A minibinder against Hydra vulgaris protein fem-1 homolog B-like

The starting design was a helical minibinder of 75 residues, modelled with its first two helices lying against protein fem-1 homolog B-like from Hydra vulgaris. All structures and changes in binding described here were computed, not measured.

Target sequence, possibly a single domain of the protein: MNQENKRTKIDYAAQNGRLEVIKYLHSKGYKGTEWTINYAAMNGHLEILKYLHELGYKGDKWAINCAAMNGHLEVVKYLHELGYKGTDEAIINAAIRGYLEVIKYLHELGYKGDECAFNCAAMKGHLEVLKYLHELGYKGDDLTINNAAEYGHLE

Starting binder: QKKTLAYVRVYLMESEDPDFIRDVFFAAEEFIEKGLTAEELVKILEDIVKEFEEDGYPDAPESKKIVEKIRKALQ

Folding the sequences together gives this model.
Amino acid sequence: MNQENKRTKIDYAAQNGRLEVIKYLHSKGYKGTEWTINYAAMNGHLEILKYLHELGYKGDKWAINCAAMNGHLEVVKYLHELGYKGTDEAIINAAIRGYLEVIKYLHELGYKGDECAFNCAAMKGHLEVLKYLHELGYKGDDLTINNAAEYGHLE
Amino acid sequence: QKKTLAYVRVYLMESEDPDFIRDVFFAAEEFIEKGLTAEELVKILEDIVKEFEEDGYPDAPESKKIVEKIRKALQ
């Protein structure tokens, strides 16, 4: 990747939850990037998200996906209420790390994890996620069997 | 190529490096959009790690191990 993709000072502050640093940097004319919202969402910094939206920053499909992968249910709800749409990666990412309540919420909204979410939860050994996905009708495949052996889960 | 993405996703979640995570997300999107092969995707991931090593990213060795696991899993 080229240097346009590196985090700025505001991106670091958003990622690390430093609202007052963001306010200071903004007052000095510093700018974030197209990923500033996504960095705050990834780390669950709801008040920073509210402030950045007041300043006119916009996230994209990665905002919900990033919040879901780290289990930040209240951020997912906030972004959804603002009209953000993620992709099915959001529910898959939550399944990888075992965030069952995020998975349930995203499923209520119509996100579809399909067999990818099941396979990923199996690879990581998240039994309650697997039970939930199984109740929804999802199945494992050859990848699930091989990965369970590799990770030492579910014999 | 959903199976390829499953391996990438699972191993990617071992990373705590947001720059590596972002770049892998972009590579995965390119893989889907362009219909790349698994080998082509792994090469993109390896190039990402090489760039991070050259730029002195402190987590580059961890990211390299993650990509090595992905390559091995896709054999």
């Amino acid at each position: 990747m080229n240097q346009e993709n590196k985090r700025t000072k505001i991106d670091y502050a958003a990622q690390n939850g430093r609202l007052e640093v963001i306010k200071y940097l903004h007052s000095k004319g510093y700018k974030g990037t197209e990923w500033t919202i996504n960095y705050a969402a990834m780390n669950g910094h709801l008040e920073i998200l509210k402030y950045l939206h007041e300043l006119g920053y916009k996230g994209d499909k990665w905002a919900i996906n990033c919040a879901a992968m780290n289990g930040h249910l209240e951020v997912v709800k906030y972004l959804h209420e603002l009209g953000y749409k993620g992709t099915d990666e959001a529910i898959i990412n939550a399944a990888i790390r075992g965030y069952l309540e995020v998975i349930k919420y995203l499923h209520e909204l119509g996100y579809k994890g399909d067999e990818c979410a099941f396979n990923c939860a199996a690879m990581k050994g998240h039994l309650e996620v697997l039970k939930y996905l199984h109740e929804l009708g999802y199945k494992g495949d050859d990848l699930t069997i091989n990965n369970a052996a590799e990770y030492g889960h579910l014999e | 190529q959903k199976k390829t993405l499953a391996y990438v996703r699972v191993y990617l979640m071992e990373s705590e490096d947001p720059d590596f995570i972002r770049d892998v997300f972009f590579a995965a999107e390119e893989f889907i959009e362009k219909g790349l092969t698994a080998e082509e995707l792994v090469k993109i991931l390896e190039d990402i790690v090489k760039e991070f090593e050259e730029d002195g990213y402190p987590d580059a060795p961890e990211s390299k191990k993650i990509v090595e696991k992905i390559r091995k899993a896709l054999q």

On binder helix 1, R9 paired with target E89, while Y7, V10 and M13 lay against the target's C-terminal portion and middle. Helix 2 set P18, I21, R22 and F25 along a largely aromatic and methionine surface formed by target W35, Y39, M42, W62 and M69. Helix 3 and the following loop reached the target's N-terminus.

Round 1 combined Y7→I and M13→A in helix 1 with P18→A and R22→P in helix 2. Y7 had hydrogen-bonded to target N147, M13 had touched target M69, I96 and R97, and P18 and R22 had both met target Y39. The variant was predicted to bind worse and was dropped. It had no reliable pose. Proline may have disrupted helix 2, though the substitutions could not be judged separately.

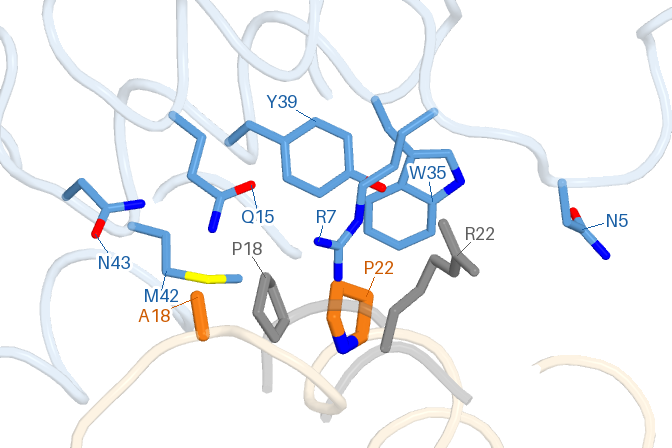
R22→P and P18→A near target R7, W35 and Y39, with old side chains gray, new ones orange and target residues blue. Here and below, any dashes link polar atoms that lie close in one sampled model; the text counts only contacts that most of the models share.

Round 2 paired A6→R with F25→Y. A6 had grazed target C120 and M123, and F25 had rested on target W62 and M69. Relative to the starting design, the pair left the predicted association about the same and was not kept. R6 reached target C116 and Y25 hydrogen-bonded to target N93, but the binder shifted and lost hydrogen bonds from Y7 and E51, perhaps cancelling the gains.

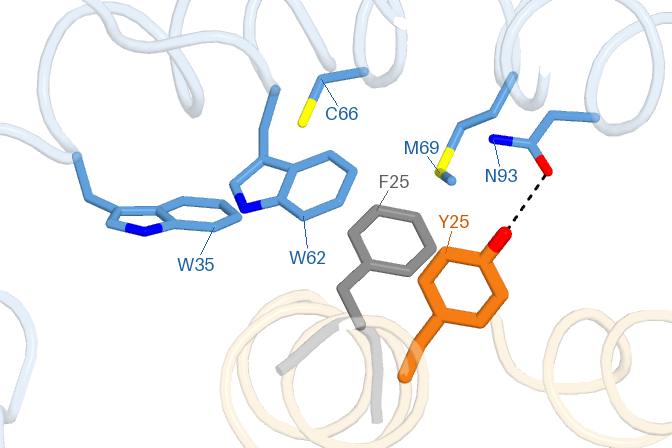
F25→Y beside target W62, M69 and N93.

Round 3 tried F25→Y with D19→W, replacing an aspartate that had formed a salt bridge with target R7. This rendered the binder neither more nor less potent in prediction, so the starting design stayed. W19 spread over target R7, D11, Y12 and Y39, and Y25 again found target N93. Losing the salt bridge and some of binder Y7's contacts may have offset the added packing.

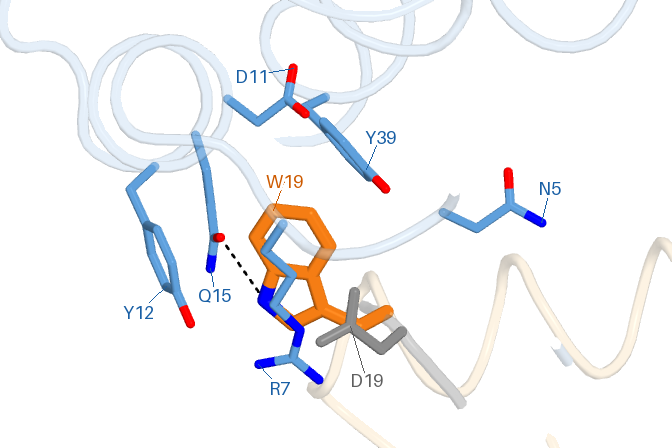
D19→W among target R7, D11, Y12 and Y39.

Round 4 made Y11→W, D23→P, F25→L and E51→L. Y11 had touched target Y151, F25 had met target W62 and M69, and D23 and E51 had leaned on target M1. The modelled variant bound worse and was set aside. No dependable placement emerged. A mid-helix proline and the loss of the ring at position 25 were both plausible causes.

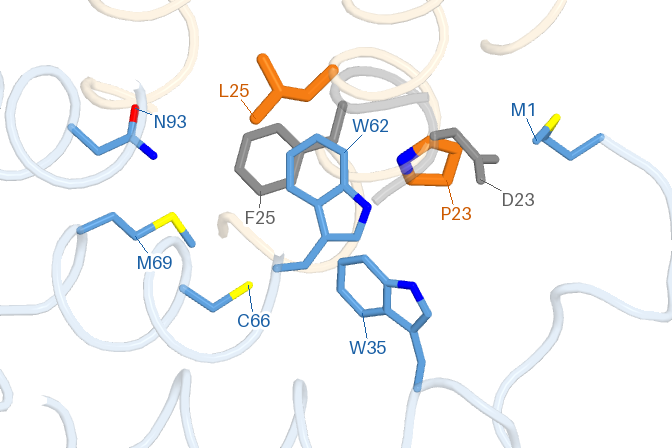
F25→L and D23→P, laid onto the earlier pose, with target M1, W62 and M69.

Round 5 reversed charges with R9→E and E51→R. R9 had paired with target E89, and E51 had hydrogen-bonded to the backbone of target M1. Compared with the starting design, the predicted association weakened, and neither was retained. The pose was uncertain, but a glutamate facing target E89 could have been repelled.

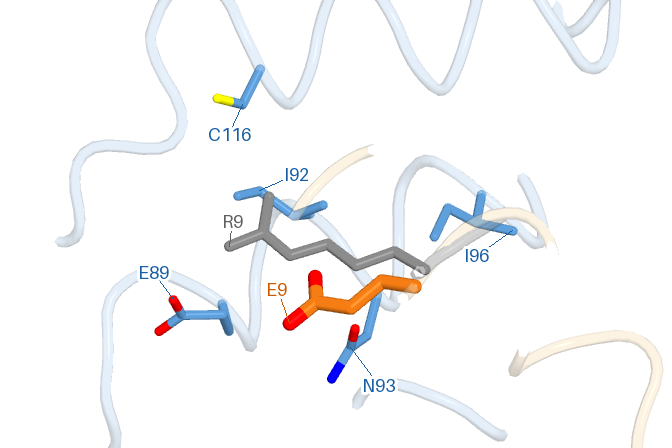
R9→E near target E89, I92 and I96.

Round 6 joined F25→Y to F26→K, changing neighbouring rings that had touched target W62 and M69, and target M1, respectively. Expected potency stayed about level, and the starting design remained the current lead. Y25 hydrogen-bonded to target N93, while K26 only brushed target E34 and W35. Binder D55 lost its salt bridge to target K6, possibly balancing the new bond.

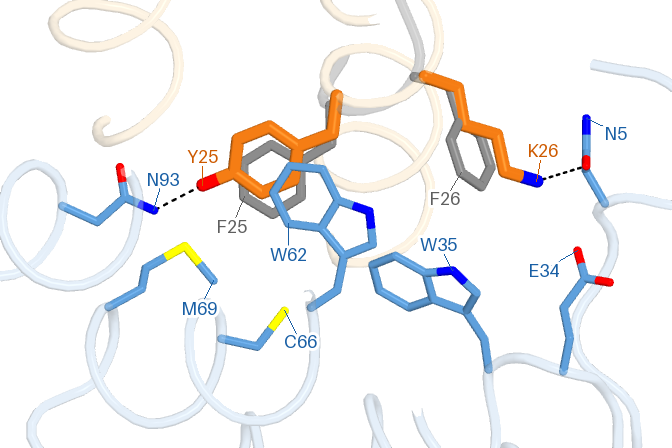
F25→Y and F26→K with target E34, W35, W62 and N93.

Round 7 introduced R9→I and R22→W. R9 had paired with target E89, while R22 had lain on target W35 and hydrogen-bonded to target N5 and Y39. This variant was computed to bind worse and was discarded. It could not be placed with confidence. Hydrophobic side chains could not reproduce the arginines' polar bonds, though which loss mattered was unresolved.

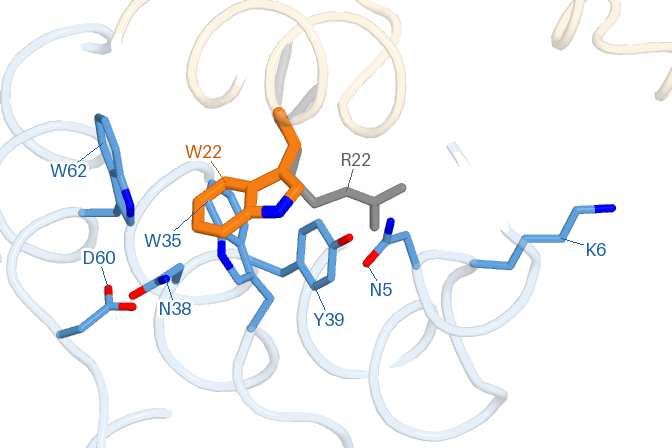
R22→W, laid onto the earlier pose, near target N5, W35 and Y39.

Round 8 combined F25→Y with A28→I, one helical turn along. F25 had sat on target W62 and M69, and A28 had made no lasting contact. The pair greatly strengthened the predicted association, and the variant became the current lead. Y25 touched target W62 and E89 and hydrogen-bonded to target N93, while I28 only skimmed target E89. Binder K3 and Y7 gained polar contacts with target E150. Since tyrosine had brought no net gain with other partners, isoleucine may have helped seat the helix, but its own sparse contact did not explain so large a change.

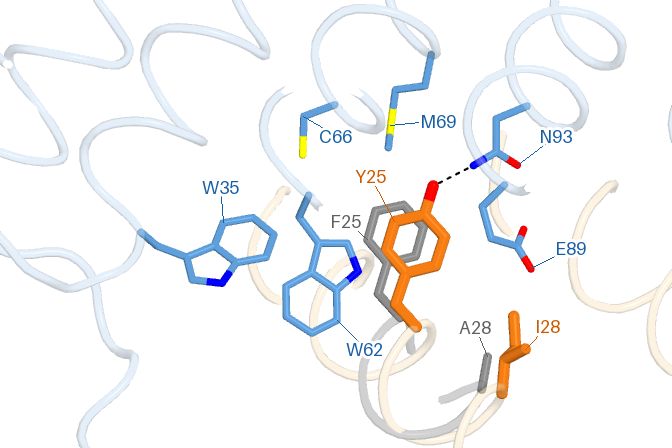
F25→Y and A28→I beside target W62, E89 and N93.

Round 9 made R9→A, D19→W, F26→K and E29→D. R9, D19 and E29 had formed salt bridges with target E89, R7 and K61, respectively, and F26 had grazed target W62. The set rendered the binder more potent in prediction, and all four were carried forward. In a shifted pose, W19 covered target R7, D11, Y12, Q15 and Y39, and K26 paired with target E34. D29 kept the bridge to target K61 and hydrogen-bonded to target W62. Together, these helix 2 gains seemed to outweigh the salt bridges lost from helix 1.

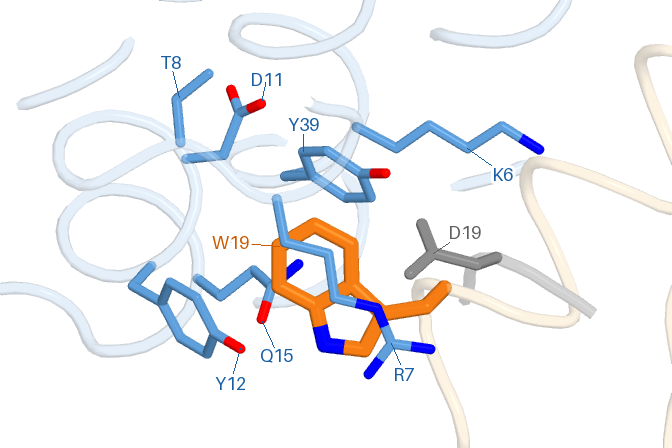
D19→W against target R7, Y12, Q15 and Y39.

Round 10 tested I21→W and Y25→K. I21 had nestled against target M42 and M69, and Y25 against target W35, W62, M69 and N93. The variant was predicted to bind far worse, so the current lead stood. With no trustworthy pose, the reason was a guess: tryptophan may have crowded the methionines, or lysine may have put a charge on a largely nonpolar surface.

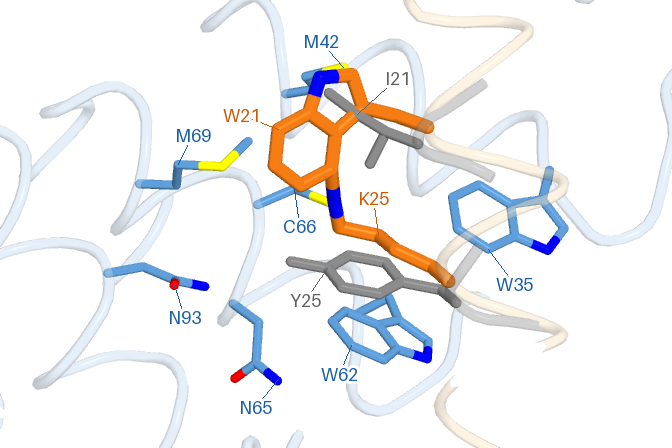
Y25→K and I21→W among target M42, W62, M69 and N93.

Round 11 applied W19→I and K26→A. W19 had covered the patch around target Y12 and Y39, and K26 had paired with target E34. Relative to the current lead, the computed association weakened sharply, and both were rejected. I19 reached only target R7, A26 held no contact, and binder R22 also lost its bridge to target E34. Reduced packing and lost charge pairing probably acted together.

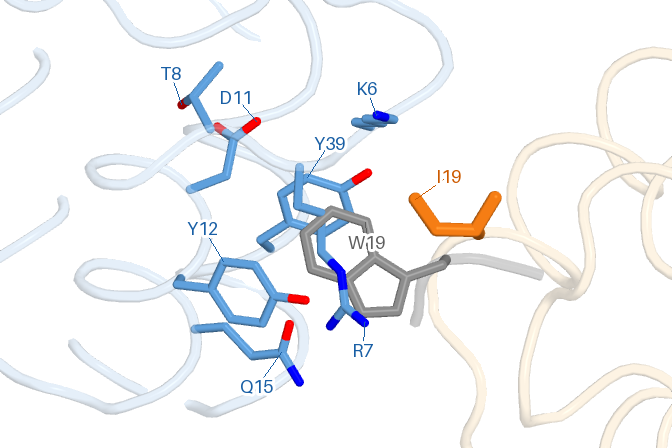
W19→I near target R7, Y12 and Y39.

Round 12 paired W19→D with R22→P. Both old residues had touched target Y39, and R22 had also engaged target E34 and W35. The substitutions rendered the modelled binder far less potent and were dropped. No reliable pose was found. Proline, which lacks both arginine's charge and a backbone hydrogen-bond donor, was again a suspect.

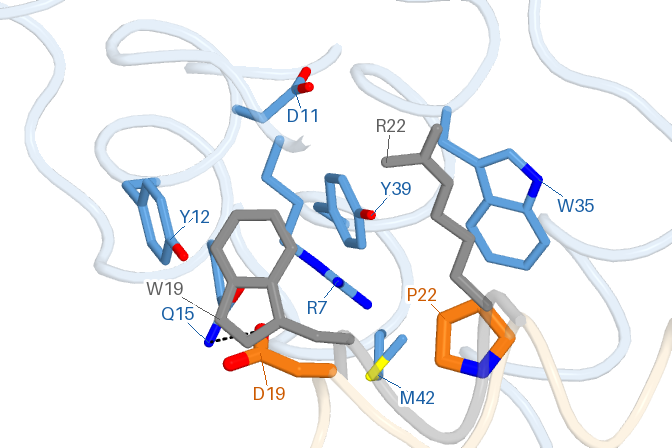
W19→D and R22→P with target R7, Y12, W35 and Y39.

Round 13 made R22→E and Y57→E. R22 had paired with target E34, and loop residue Y57 had leaned on target R7. This variant was expected to bind far worse and was not pursued. Its placement was unresolved, though turning an attraction to target E34 into a repulsion offered a likely reason.

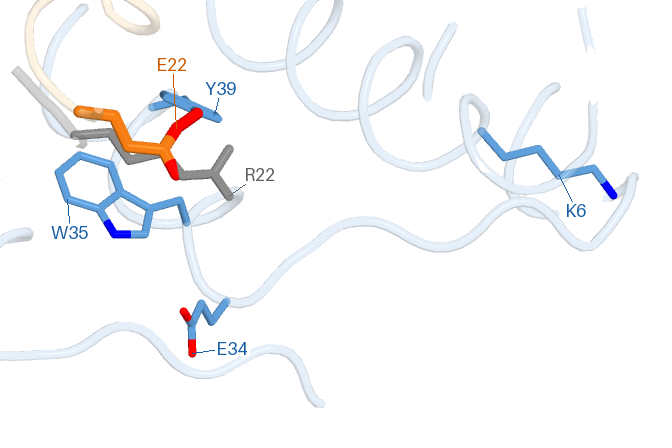
R22→E beside target K6, E34, W35 and Y39.

Round 14 restored starting residues through W19→D, Y25→F, K26→F and I28→A. W19 had covered the target Y12 patch, Y25 had bonded to target N93, K26 had paired with target E34, and I28 had brushed target W62. Against the current lead, the predicted association weakened, and the reversions were discarded. The pose moved, D19 paired with target R7, and both phenylalanines lay on target W35 and W62. That packing apparently did not replace the polar links to target N93 and E34.

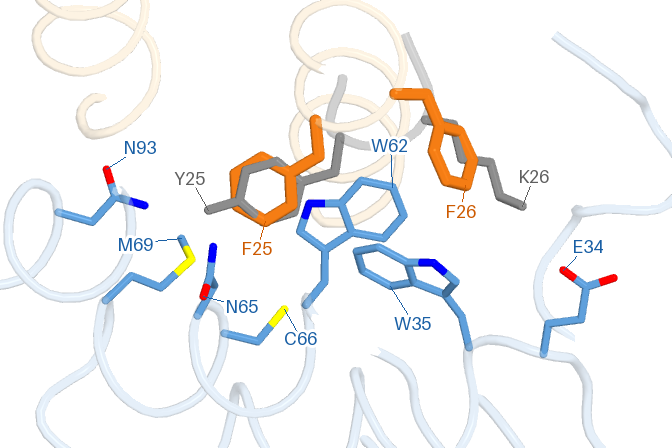
Y25→F and K26→F near target E34, W35, W62 and N93.

Round 15 tried Y25→W and E51→L. Y25 had sat among target W35, W62 and M69 while bonding to target N93, and E51 had paired with target K6. Computed potency fell steeply, leaving the current lead in place. There was no dependable pose. Tryptophan may have been too bulky for the tyrosine's site, although the lost salt bridge could also have contributed.

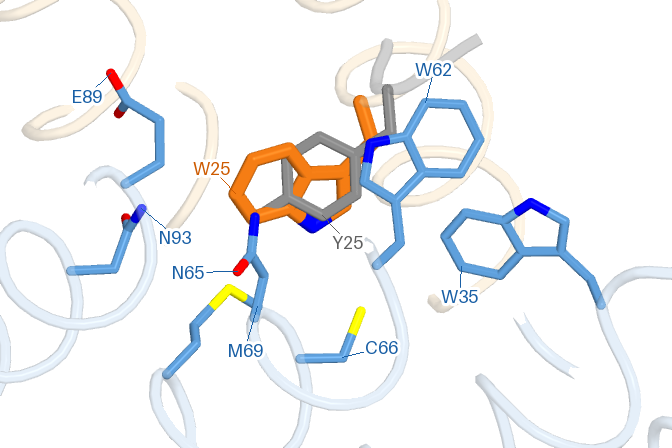
Y25→W among target W35, W62, M69 and N93.

Round 16 introduced Q1→M and A6→R. Q1 had made no steady contact, and A6 had only grazed target C116. The variant was predicted to bind better and became the current lead. Binder M1 stayed free, whereas R6 formed salt bridges with target E89 and D114 and lay along target I92 and C116. Arginine was the likelier contributor, its long stem and charged tip suiting this acidic patch. It had not made those bridges in round 2, so any benefit seemed to depend on the surrounding design.

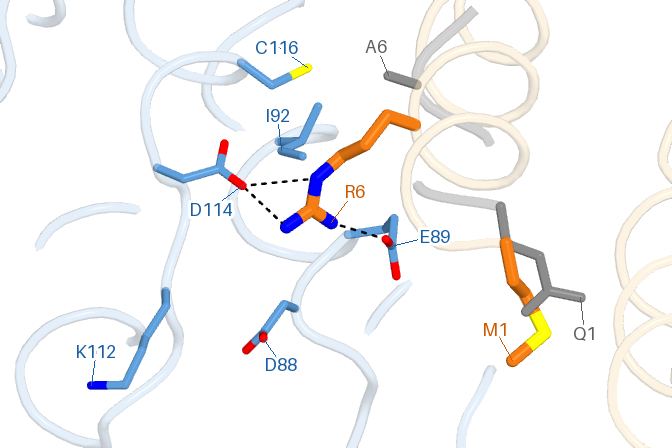
A6→R and Q1→M with target E89, I92, D114 and C116.

Round 17 combined P18→A, W19→D, E51→K and F52→M. P18 had touched target Q15, Y39 and M42, W19 had covered the adjoining patch, and E51 and F52 had skimmed target K6 and R7. The set did not appreciably alter the modelled association and was not adopted. In a shifted pose, A18 made only light contact, K51 and M52 stayed clear, and D19 paired with target R7. That salt bridge may have compensated for the missing ring.

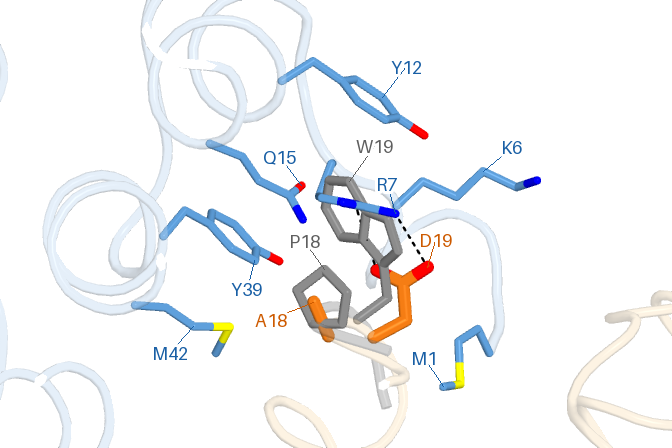
W19→D and P18→A near target R7, Q15, Y39 and M42.

Round 18 made L5→I and R22→K. L5 had brushed target E89, while R22 had lain against target K6, W35 and Y39 and paired with target E34. The pair rendered the binder far less potent in prediction and was dropped. No pose could be trusted. Given how little L5 had touched, the result suggested that position 22 needed arginine's flat guanidinium group as well as its charge.

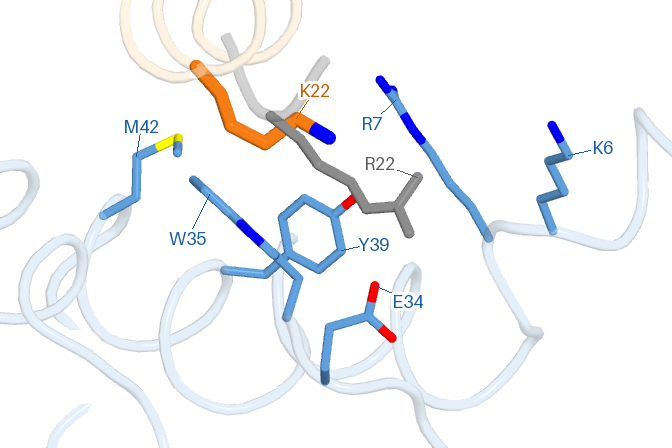
R22→K beside target E34, W35 and Y39.

Round 19 tested L5→I, P18→A, W19→D and Y57→H. L5 had grazed target E89, P18 and W19 had shared target Q15 and Y39, and Y57 had rested on target R7. The variant was predicted to bind about the same, so the current lead was kept. I5 settled against target E89 and D19 paired with target R7, perhaps making up for lost packing, while A18 touched lightly and H57 disengaged. Tolerance of I5 here pointed further toward R22→K as the problem in round 18.

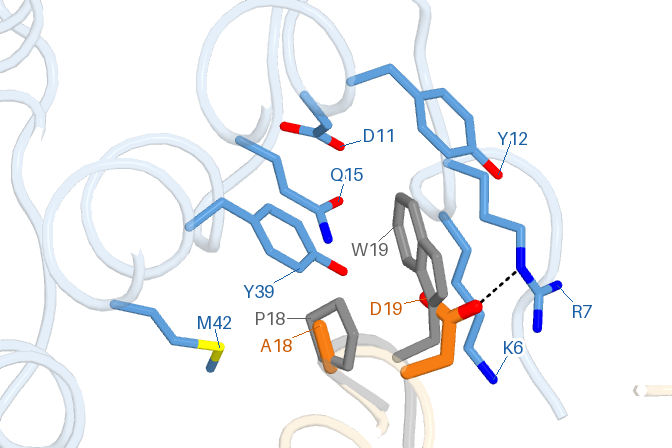
W19→D and P18→A with target R7, Y12, Q15 and Y39.

The best design overall came from round 16 and was predicted to bind far better than the start. It carried Q1→M, A6→R, R9→A, D19→W, F25→Y, F26→K, A28→I and E29→D.

Final binder: MKKTLRYVAVYLMESEDPWFIRDVYKAIDEFIEKGLTAEELVKILEDIVKEFEEDGYPDAPESKKIVEKIRKALQ

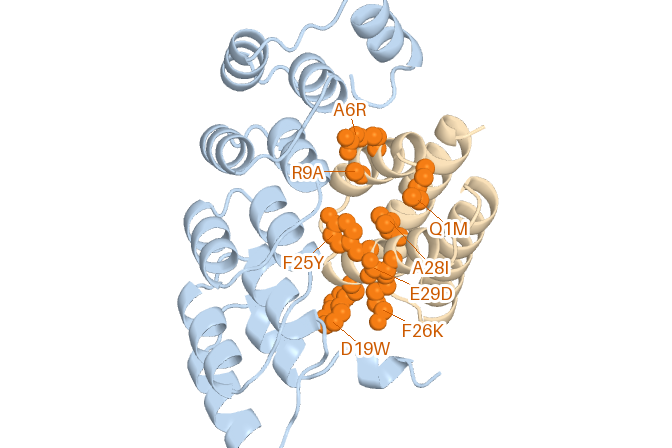
The whole final complex, with the target pale blue, the binder pale orange and side chains that differ from the start as orange spheres.

The predictions favored an interface centred on binder helix 2, with arginine at 22 lying on target W35 and Y39 and pairing with target E34. Every variant that replaced it fared worse, though each carried other substitutions. They also favored tyrosine at 25, packed against target W62 and M69 and bonded to target N93, together with isoleucine at 28. Around this core, binder I21 met the target's methionines, K26 complemented target E34, and D29 complemented target K61. Position 19 accepted either a broad tryptophan or an aspartate paired with target R7, and alanine at 18 was tolerated. On helix 1, the favored arrangement had arginine at 6 reaching target E89 and D114, a small residue at 9, and nonpolar V10 and M13 on target I96.

The predictions disfavored combinations that put proline inside helix 2, an acid at 9 or 22, tryptophan at 21, or leucine, lysine or tryptophan at 25, as well as trimming positions 19 and 26 together to isoleucine and alanine.